Interviewer: The surface this nanobody covers is a largely nonpolar patch of strand and loop on a GIY-YIG nuclease family protein from Chloroflexota.

The target sequence is: MTAKGSYALVVRPERALEVQVGKLGLVQFPRGCYVYFGSALNGLDRRIQRHLQREKILRWHIDYLTSSAPVVEVWRIADGARWECVWARKAVEQAGVFVPARGFGSSDCRCHTHLVGLASRTRVNEFRRSLRKYGGAGGRGLDIRRTVL

The starting nanobody is: EVQLVESGGGLVQPGGSLRLSCAASGFTFDDPFMSWVRQAPGKGLEWVATIFKDGDSKYYVDSVKGRFTISRDNAKKSLYLQMNSLRAEDTAVYYCARLKTFIIASSKISDFAHRGQGTLVTVSS

The two are predicted to dock like this:
């Protein structure tokens, strides 16, 4: 599909990781549930499928993490809008959030980060549901589709 | 009611050791991270150390690396700070804290979710 939209990747390292992430340097990832936010202007589903591949040419910060730990869940919305910064700002407002590295995935914006760590899958689920309440046209919730992998 | 109660502070000579404890109650103690912060007389708050739920991911401000060890016992709902080779500049009130956010590789302190009343550590001849 060539739809445009926004997505989130849920990544769950099986153990704590220490990864050289491009120009960010050595980044530490304690065990936890991580959520990465992005947008695709040239094929939402194609972009997501690339993120699901373990073997790839490393281009973005998130590639270094997804090469080391599996994506376990994907959220997507094919509405042509760029929600990634809104979602990232909402995510850092959650209680008990940790940030592996400032500037992760946010070189093109003023956000602290587009990758956050959360305490549990329960917290991730609560956050996901909260995103449906914001930003919908005409006061309706966002049609965010969830794929568990 | 959430409570964090610190203990173990006191007067100690330079080069000495103290072990701080924090007893938590009123919540599950499954926080992804827990922290110690301190406030020296007349100064602002300084982040000291953070430990993650896995017990192995630990982070320290540079001035205490190699001297302090943070630990947690999730079953006992307790947080600890072993302080060795104490120096006069370690004199402060030490607080057990649940920070709202923790940025790894940053010494900035976020807003508190909860903080105890603190325990005084005085390092003096």
């Amino acid at each position: 599909m060539t739809a445009k939209g926004s997505y989130a990747l849920v990544v769950r390292p099986e153990r704590a990781l220490e990864v050289q992430v491009g120009k960010l340097g050595l980044v530490q990832f304690p065990r936890g549930c991580y959520v990465y936010f992005g947008s695709a202007l040239n094929g939402l589903d194609r972009r997501i499928q690339r993120h699901l591949q373990r073997e790839k040419i490393l281009r973005w910060h998130i590639d270094y993490l997804t090469s080391s730990a599996p994506v376990v869940e994907v959220w997507r919305i094919a509405d042509g809008a760029r929600w990634e910064c809104v979602w990232a700002r909402k995510a850092v407002e959650q209680a008990g959030v940790f940030v592996p590295a400032r500037g992760f995935g946010s070189s093109d914006c003023r956000c602290h980060t587009h990758l956050v760590g959360l305490a549990s899958r329960t917290r991730v689920n609560e956050f996901r549901r909260s995103l449906r309440k914001y930003g919908g046209a005409g006061g309706r919730g966002l049609d965010i589709r969830r794929t568990v992998l | 009611e959430v409570q964090l109660v610190e203990s173990g502070g006191g007067l100690v000579q330079p080069g000495g050791s103290l072990r701080l404890s924090c007893a938590a109650s009123g919540f599950t103690f499954d926080d992804p991270f827990m922290s110690w912060v301190r406030q020296a007389p007349g100064k602002g708050l300084e982040w000291v150390a953070t430990i993650f739920k896995d017990g192995d991911s630990k982070y320290y401000v540079d001035s205490v690396k190699g001297r302090f060890t943070i630990s947690r016992d999730n079953a006992k709902k307790s947080l600890y700070l072993q302080m060795n080779s104490l120096r006069a500049e370690d004199t402060a009130v030490y607080y057990c804290a649940r920070l709202k956010t923790f940025i790894i590789a940053s010494s900035k302190i976020s807003d508190f979710a909860h903080r105890g009343q603190g325990t005084l550590v005085t390092v003096s001849s």

How do they meet?

Designer: Every structure and outcome here is predicted, with nothing drawn from binding measurements. Numbering runs sequentially along each chain, without an antibody scheme. The binder's CDR3 loop forms backbone hydrogen bonds with target Gly96, Val97 and Val99, while CDR1 and CDR2 cover the area around target Phe98 and Pro30. Each variant is compared with the parent, the best design so far.

Interviewer: Binder Thr101, in CDR3, grazes target Val92, Gln94, Val97 and Val99. Give a verdict on T101V: tighter, looser, or the same binding?

Designer: About the same, as predicted, so the parent stays. Valine swaps a hydroxyl for a methyl and settles against target Val92 and Val97, without a clear benefit here.

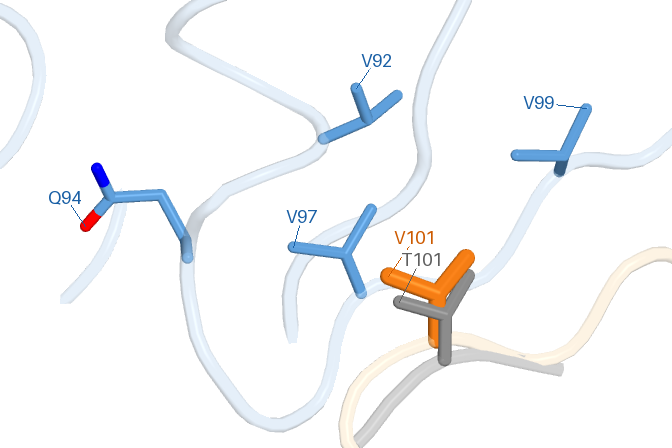
T101V is shown with target Val92, Gln94, Val97 and Val99, the old side chain in gray, the new in orange and the target's residues in blue. The close-ups each come from a single predicted structure, whose polar contacts are dashed; the text counts only contacts that most of the models share.

Interviewer: Binder Tyr59, in CDR2, lies against target Gln28 and Pro30, hydrogen-bonding to the former. In CDR3, Phe102 pairs its backbone with target Val97 and Val99, and Ile103 touches that same Val99. How is binding affected by Y59L+F102H+I103L?

Designer: Negatively, and by a large predicted margin. No reliable bound arrangement emerges, so contacts cannot show which substitution is responsible.

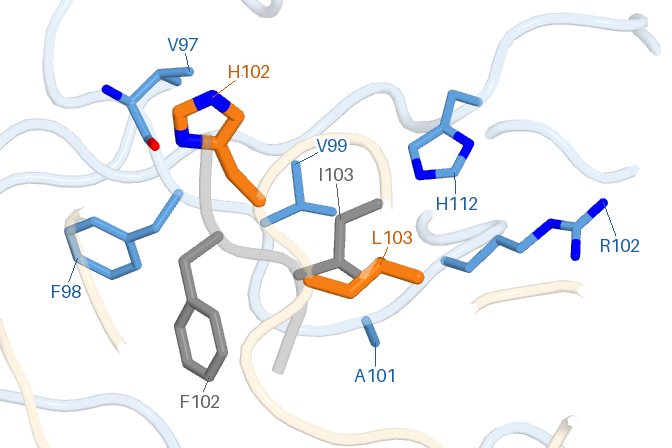
F102H and I103L are shown with target Val97, Phe98, Val99 and His112.

Interviewer: Beside binder Thr101, Lys100 bonds through its backbone to target Gly96 and Val97. Would you classify Y59F+K100G+T101K as affinity-enhancing, affinity-reducing or neutral?

Designer: Affinity-reducing, in the prediction. Binder Phe59 keeps its packing but lacks the hydroxyl to bond with target Gln28. Binder Gly100 loses the bond to target Val97, which the new Lys101 leans on, while binder Ala105 gains contact with target Pro100 and Ala101. Glycine may loosen the loop, but its effect isn't isolated.

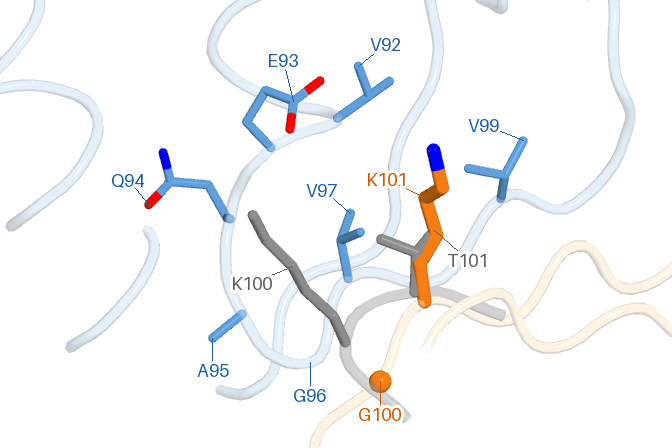
K100G and T101K are shown with target Val92, Gly96, Val97 and Val99.

Interviewer: Binder Ile104, in CDR3, rests on target Pro30 and Pro100 and shares a backbone bond with target Val99. Phe29, in CDR1, has no lasting contact. How does F29E+T101N+I104F alter recognition?

Designer: Predicted recognition worsens greatly. Binder Asn101 bonds to the backbone of target Val92 and Val97, binder Phe104 trades target Pro30 for Gln28, and binder Phe33 leaves target Val97. The bulkier ring may fit poorly, or the new charge may disturb CDR1.

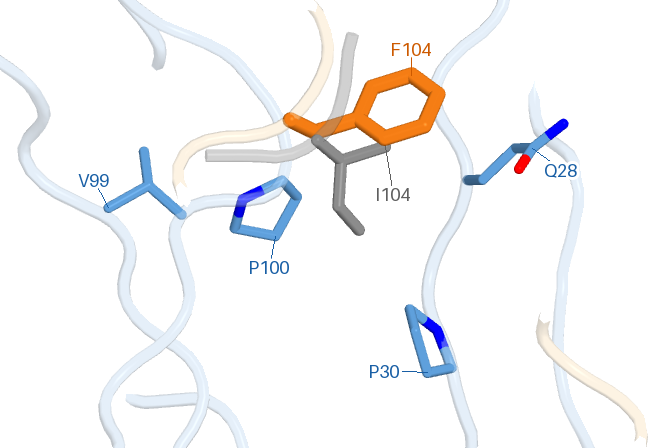
I104F is shown with target Gln28, Pro30, Val99 and Pro100.

Interviewer: Binder Phe102 and Ile104 pair with the target strand, while their neighbour Ala105 has no steady partner. Can I order F102I+I104F+A105Y without worrying about losing binding?

Designer: No, binding is expected to drop sharply. The backbone bonds survive and binder Tyr105 reaches target Ala101. However, binder Pro32 leaves target Phe98, binder Ser57 leaves target Pro30, and binder Tyr59 loses its bond to target Gln28. The reshaped CDR3 may displace the other loops.

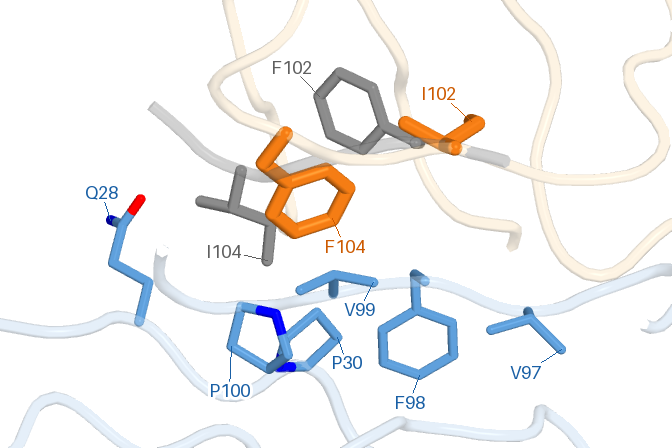
F102I and I104F are shown with target Pro30, Val97, Phe98 and Val99.

Interviewer: Binder Phe52, in CDR2, covers target Pro30 and Phe98. Is F52I tighter, looser or the same?

Designer: Much looser, by prediction, with no dependable placement on the target. This substitution stands alone, which suggests that the broad aromatic face suits those rings in a way a smaller, branched side chain cannot.

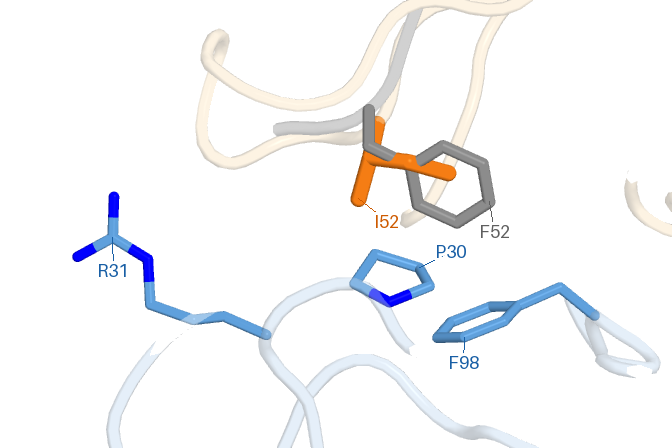
F52I is shown with target Pro30, Arg31 and Phe98.

Interviewer: Binder Pro32, in CDR1, sits against target Gly96, Phe98 and Ala119. What does P32F+T101N+I104F do to binding?

Designer: The predicted effect is strongly negative, and the complex is too uncertain to read contacts from. Each variant containing I104F fares badly, although always alongside other substitutions.

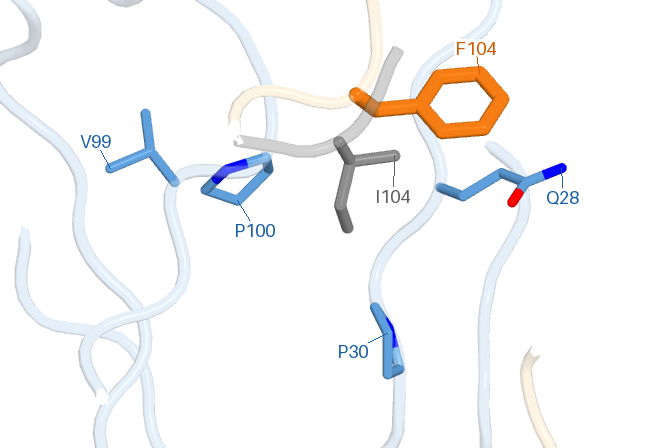
I104F is shown with target Gln28, Pro30, Val99 and Pro100.

Interviewer: Binder Ile103 touches target Val99. Does I103Y enhance affinity, reduce it or leave it alone?

Designer: It enhances predicted affinity, and this variant becomes the parent. Tyrosine still lies on target Val99. Its ring may cover that nonpolar side chain better, though the contacts alone don't explain the gain.

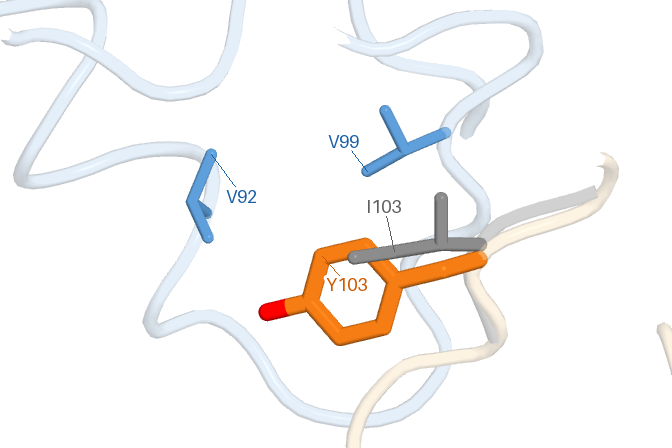
I103Y is shown with target Val92 and Val99.

Interviewer: In this parent, binder Tyr59 rests against target Gln28 and Pro30. How does Y59W change recognition?

Designer: Modelled recognition gets far worse. Tryptophan keeps both partners and hydrogen-bonds to target Gln28, and contacts appear elsewhere with target Phe98, His112 and Ala119. Yet binder Phe33 comes away from target Gly96 and Val97. The larger ring may tilt the binder off the central patch, so added hydrogen bonds are no guarantee of improvement.

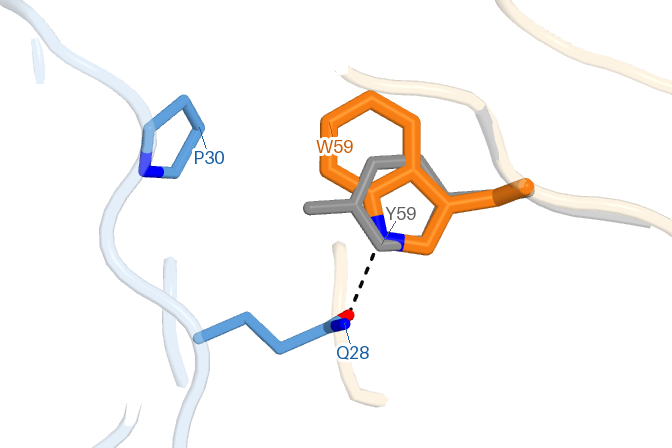
Y59W is shown with target Gln28 and Pro30.

Interviewer: Binder Leu99, in CDR3, makes no consistent target contact. Could I order L99Y and expect to keep binding?

Designer: Yes, predicted binding holds about steady, and the parent stays. Tyrosine finds no partner either. Binder Ile104 gains target Phe98, and binder Ala105 forms a backbone bond with target Pro100, to no clear advantage.

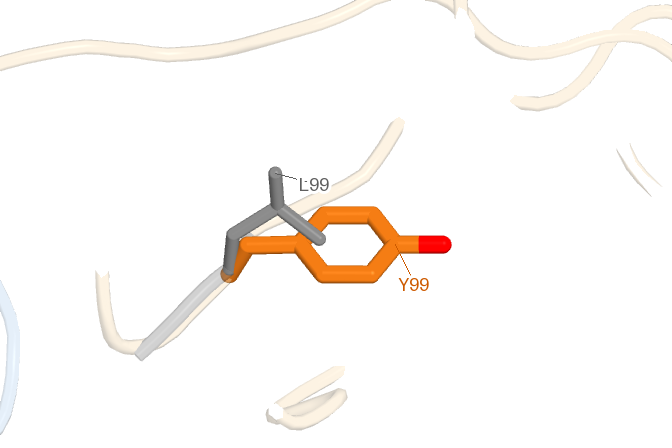
L99Y is shown with no target residue near enough to draw.

Interviewer: Binder Thr101 now rests on target Val97, with binder Tyr59 and Phe102 holding their usual partners. What is the verdict on Y59N+T101Y+F102Q?

Designer: Far looser predicted binding, with no trustworthy docked structure. Lost aromatic packing or crowding at binder position 101 could contribute, but they cannot be separated.

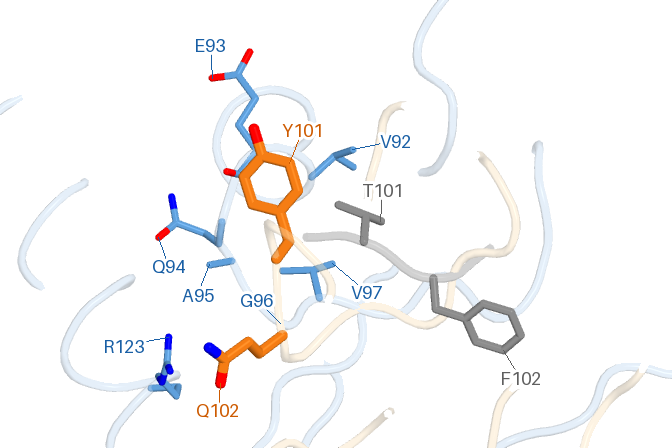
T101Y and F102Q are overlaid on the parent's pose, near target Val92, Gln94, Val97 and Arg123.

Interviewer: With binder Tyr103 in place and Thr101 against target Val97, how is binding affected by T101V?

Designer: Positively, in the prediction, making this the new parent. Valine contacts target Val92 as well as Val97, and binder Lys100 gains target Ala95. A nonpolar side chain plausibly suits those valines. Since the same substitution is neutral in the starting design, its benefit seems to depend on binder Tyr103.

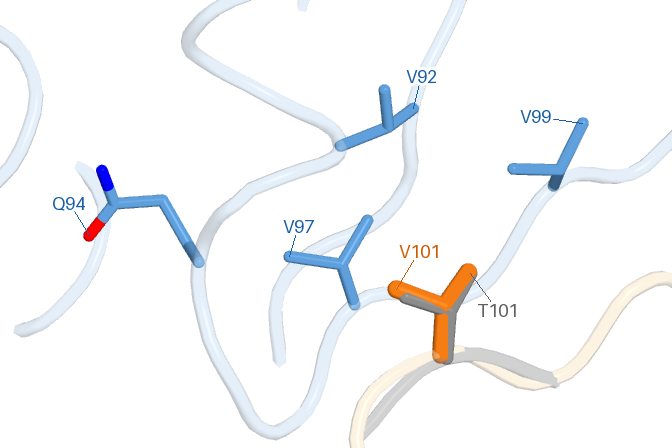
T101V is shown with target Val92, Gln94, Val97 and Val99.

Interviewer: Binder Pro32 now touches target Gly96 and Ala119, binder Val101 touches the target valines, and binder Ala105 has no regular contact. How would you classify P32Y+V101T+A105G?

Designer: As reducing computed affinity. Binder Tyr32 keeps target Gly96 and hydrogen-bonds to target Arg123, while binder Lys53 takes over target Ala119. Binder Thr101 and Leu99 bond to the backbone of target Val92 and Gly96, respectively, but binder Ile104 loses its packing against target Val99. The polar gains may not repay the lost packing.

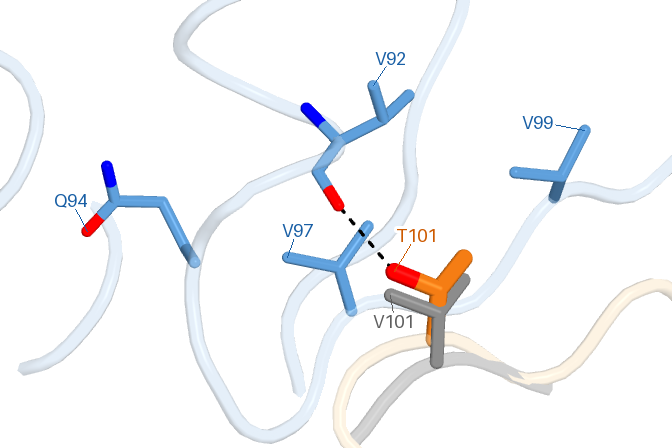
V101T is shown with target Val92, Gln94, Val97 and Val99.

Interviewer: Take that same proline, against target Gly96 and Ala119. How does P32Y alone alter recognition?

Designer: Predicted recognition deteriorates sharply. Tyrosine again bonds to target Arg123, and binder Lys53 to the backbone of target Ala119. Binder Tyr103 gains a bond to target His112, while binder Lys100 loses target Ala95. With these neighbours, the large ring may force a less comfortable fit.

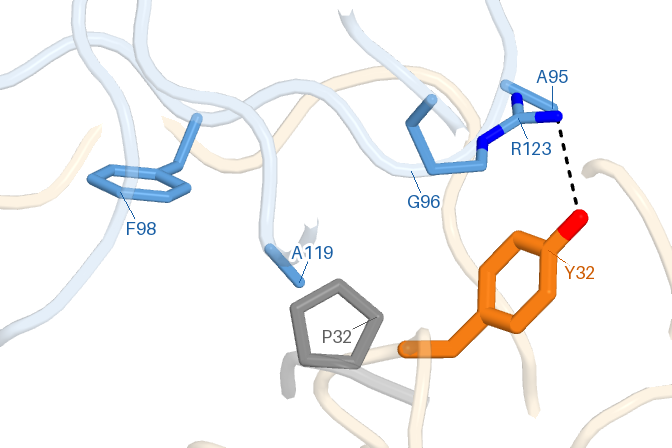
P32Y is shown with target Ala95, Gly96, Phe98, Ala119 and Arg123.

Interviewer: In the parent, Lys53 of CDR2 has no stable target contact. Can I order P32Y+K53Q+V101T without sacrificing binding?

Designer: Yes, binding is expected to stay about level, so the parent remains. Binder Tyr32 lies along target Ala95, Gly96 and Arg123 without the hydrogen bond. Binder Gln53 bonds to the backbone of target Arg31 and touches target Ala119, while binder Asp31 engages target Ser120 and Arg123. Binder Thr101 again bonds to target Val92. Glutamine may help accommodate the tyrosine, though it isn't tested alone.

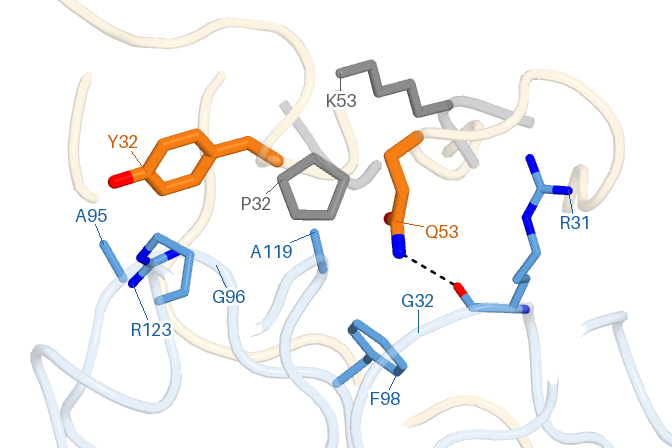
P32Y and K53Q are shown with target Arg31, Ala95, Gly96, Ala119 and Arg123.

Interviewer: Binder Ala113, in CDR3, lacks a steady partner, as does binder Lys53. Is P32Y+K53Q+A113D tighter, looser or the same?

Designer: Tighter, as modelled, and it is carried forward. Binder Tyr32 and Gln53 repeat those contacts, and binder Asp113 meets target Ala95. Binder Asp31 hydrogen-bonds to target Ser120 and, through its own backbone, Arg123, although binder Tyr103 loses packing against target His112. The advantage over the previous variant could come from keeping binder Val101, adding Asp113, or both.

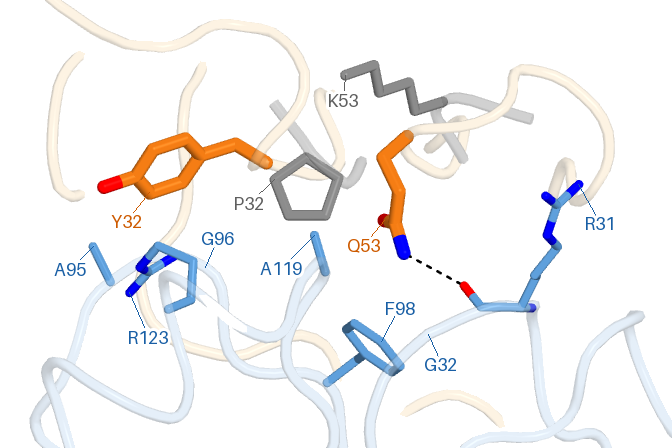
P32Y and K53Q are shown with target Arg31, Ala95, Gly96, Ala119 and Arg123.

Interviewer: Which design is best overall?

Designer: That one, carrying P32Y+K53Q+T101V+I103Y+A113D, is predicted to be far better than the start.

Its sequence is: EVQLVESGGGLVQPGGSLRLSCAASGFTFDDYFMSWVRQAPGKGLEWVATIFQDGDSKYYVDSVKGRFTISRDNAKKSLYLQMNSLRAEDTAVYYCARLKVFYIASSKISDFDHRGQGTLVTVSS

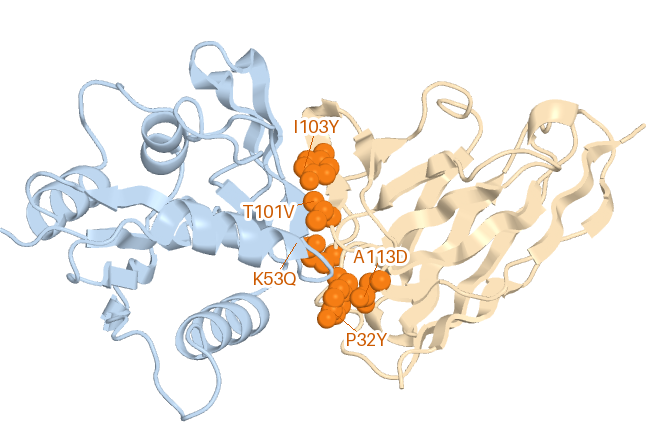
The whole final complex is shown with the target in pale blue, the binder in pale orange and the substituted side chains as orange spheres.

Interviewer: What does this target want from a binder?

Designer: The predictions favor a CDR3 whose backbone, from binder positions 99 to 105, pairs with the target stretch from Gly96 to Pro100. Along it they favor a small nonpolar Val101 together with an aromatic Tyr103, and retaining Ile104. Around target Pro30 and Phe98, the best design keeps binder Phe33, Phe52 and Tyr59. At the rim, binder Tyr32 is favored only in company, with a neutral, polar Gln53 plus Val101 and Asp113.

They argue against isoleucine at binder position 52, tryptophan at 59 and tyrosine at 32 on its own, and less conclusively against phenylalanine at 104. Above all, they favor preserving the central backbone pairing and nonpolar packing over adding hydrogen bonds at their expense.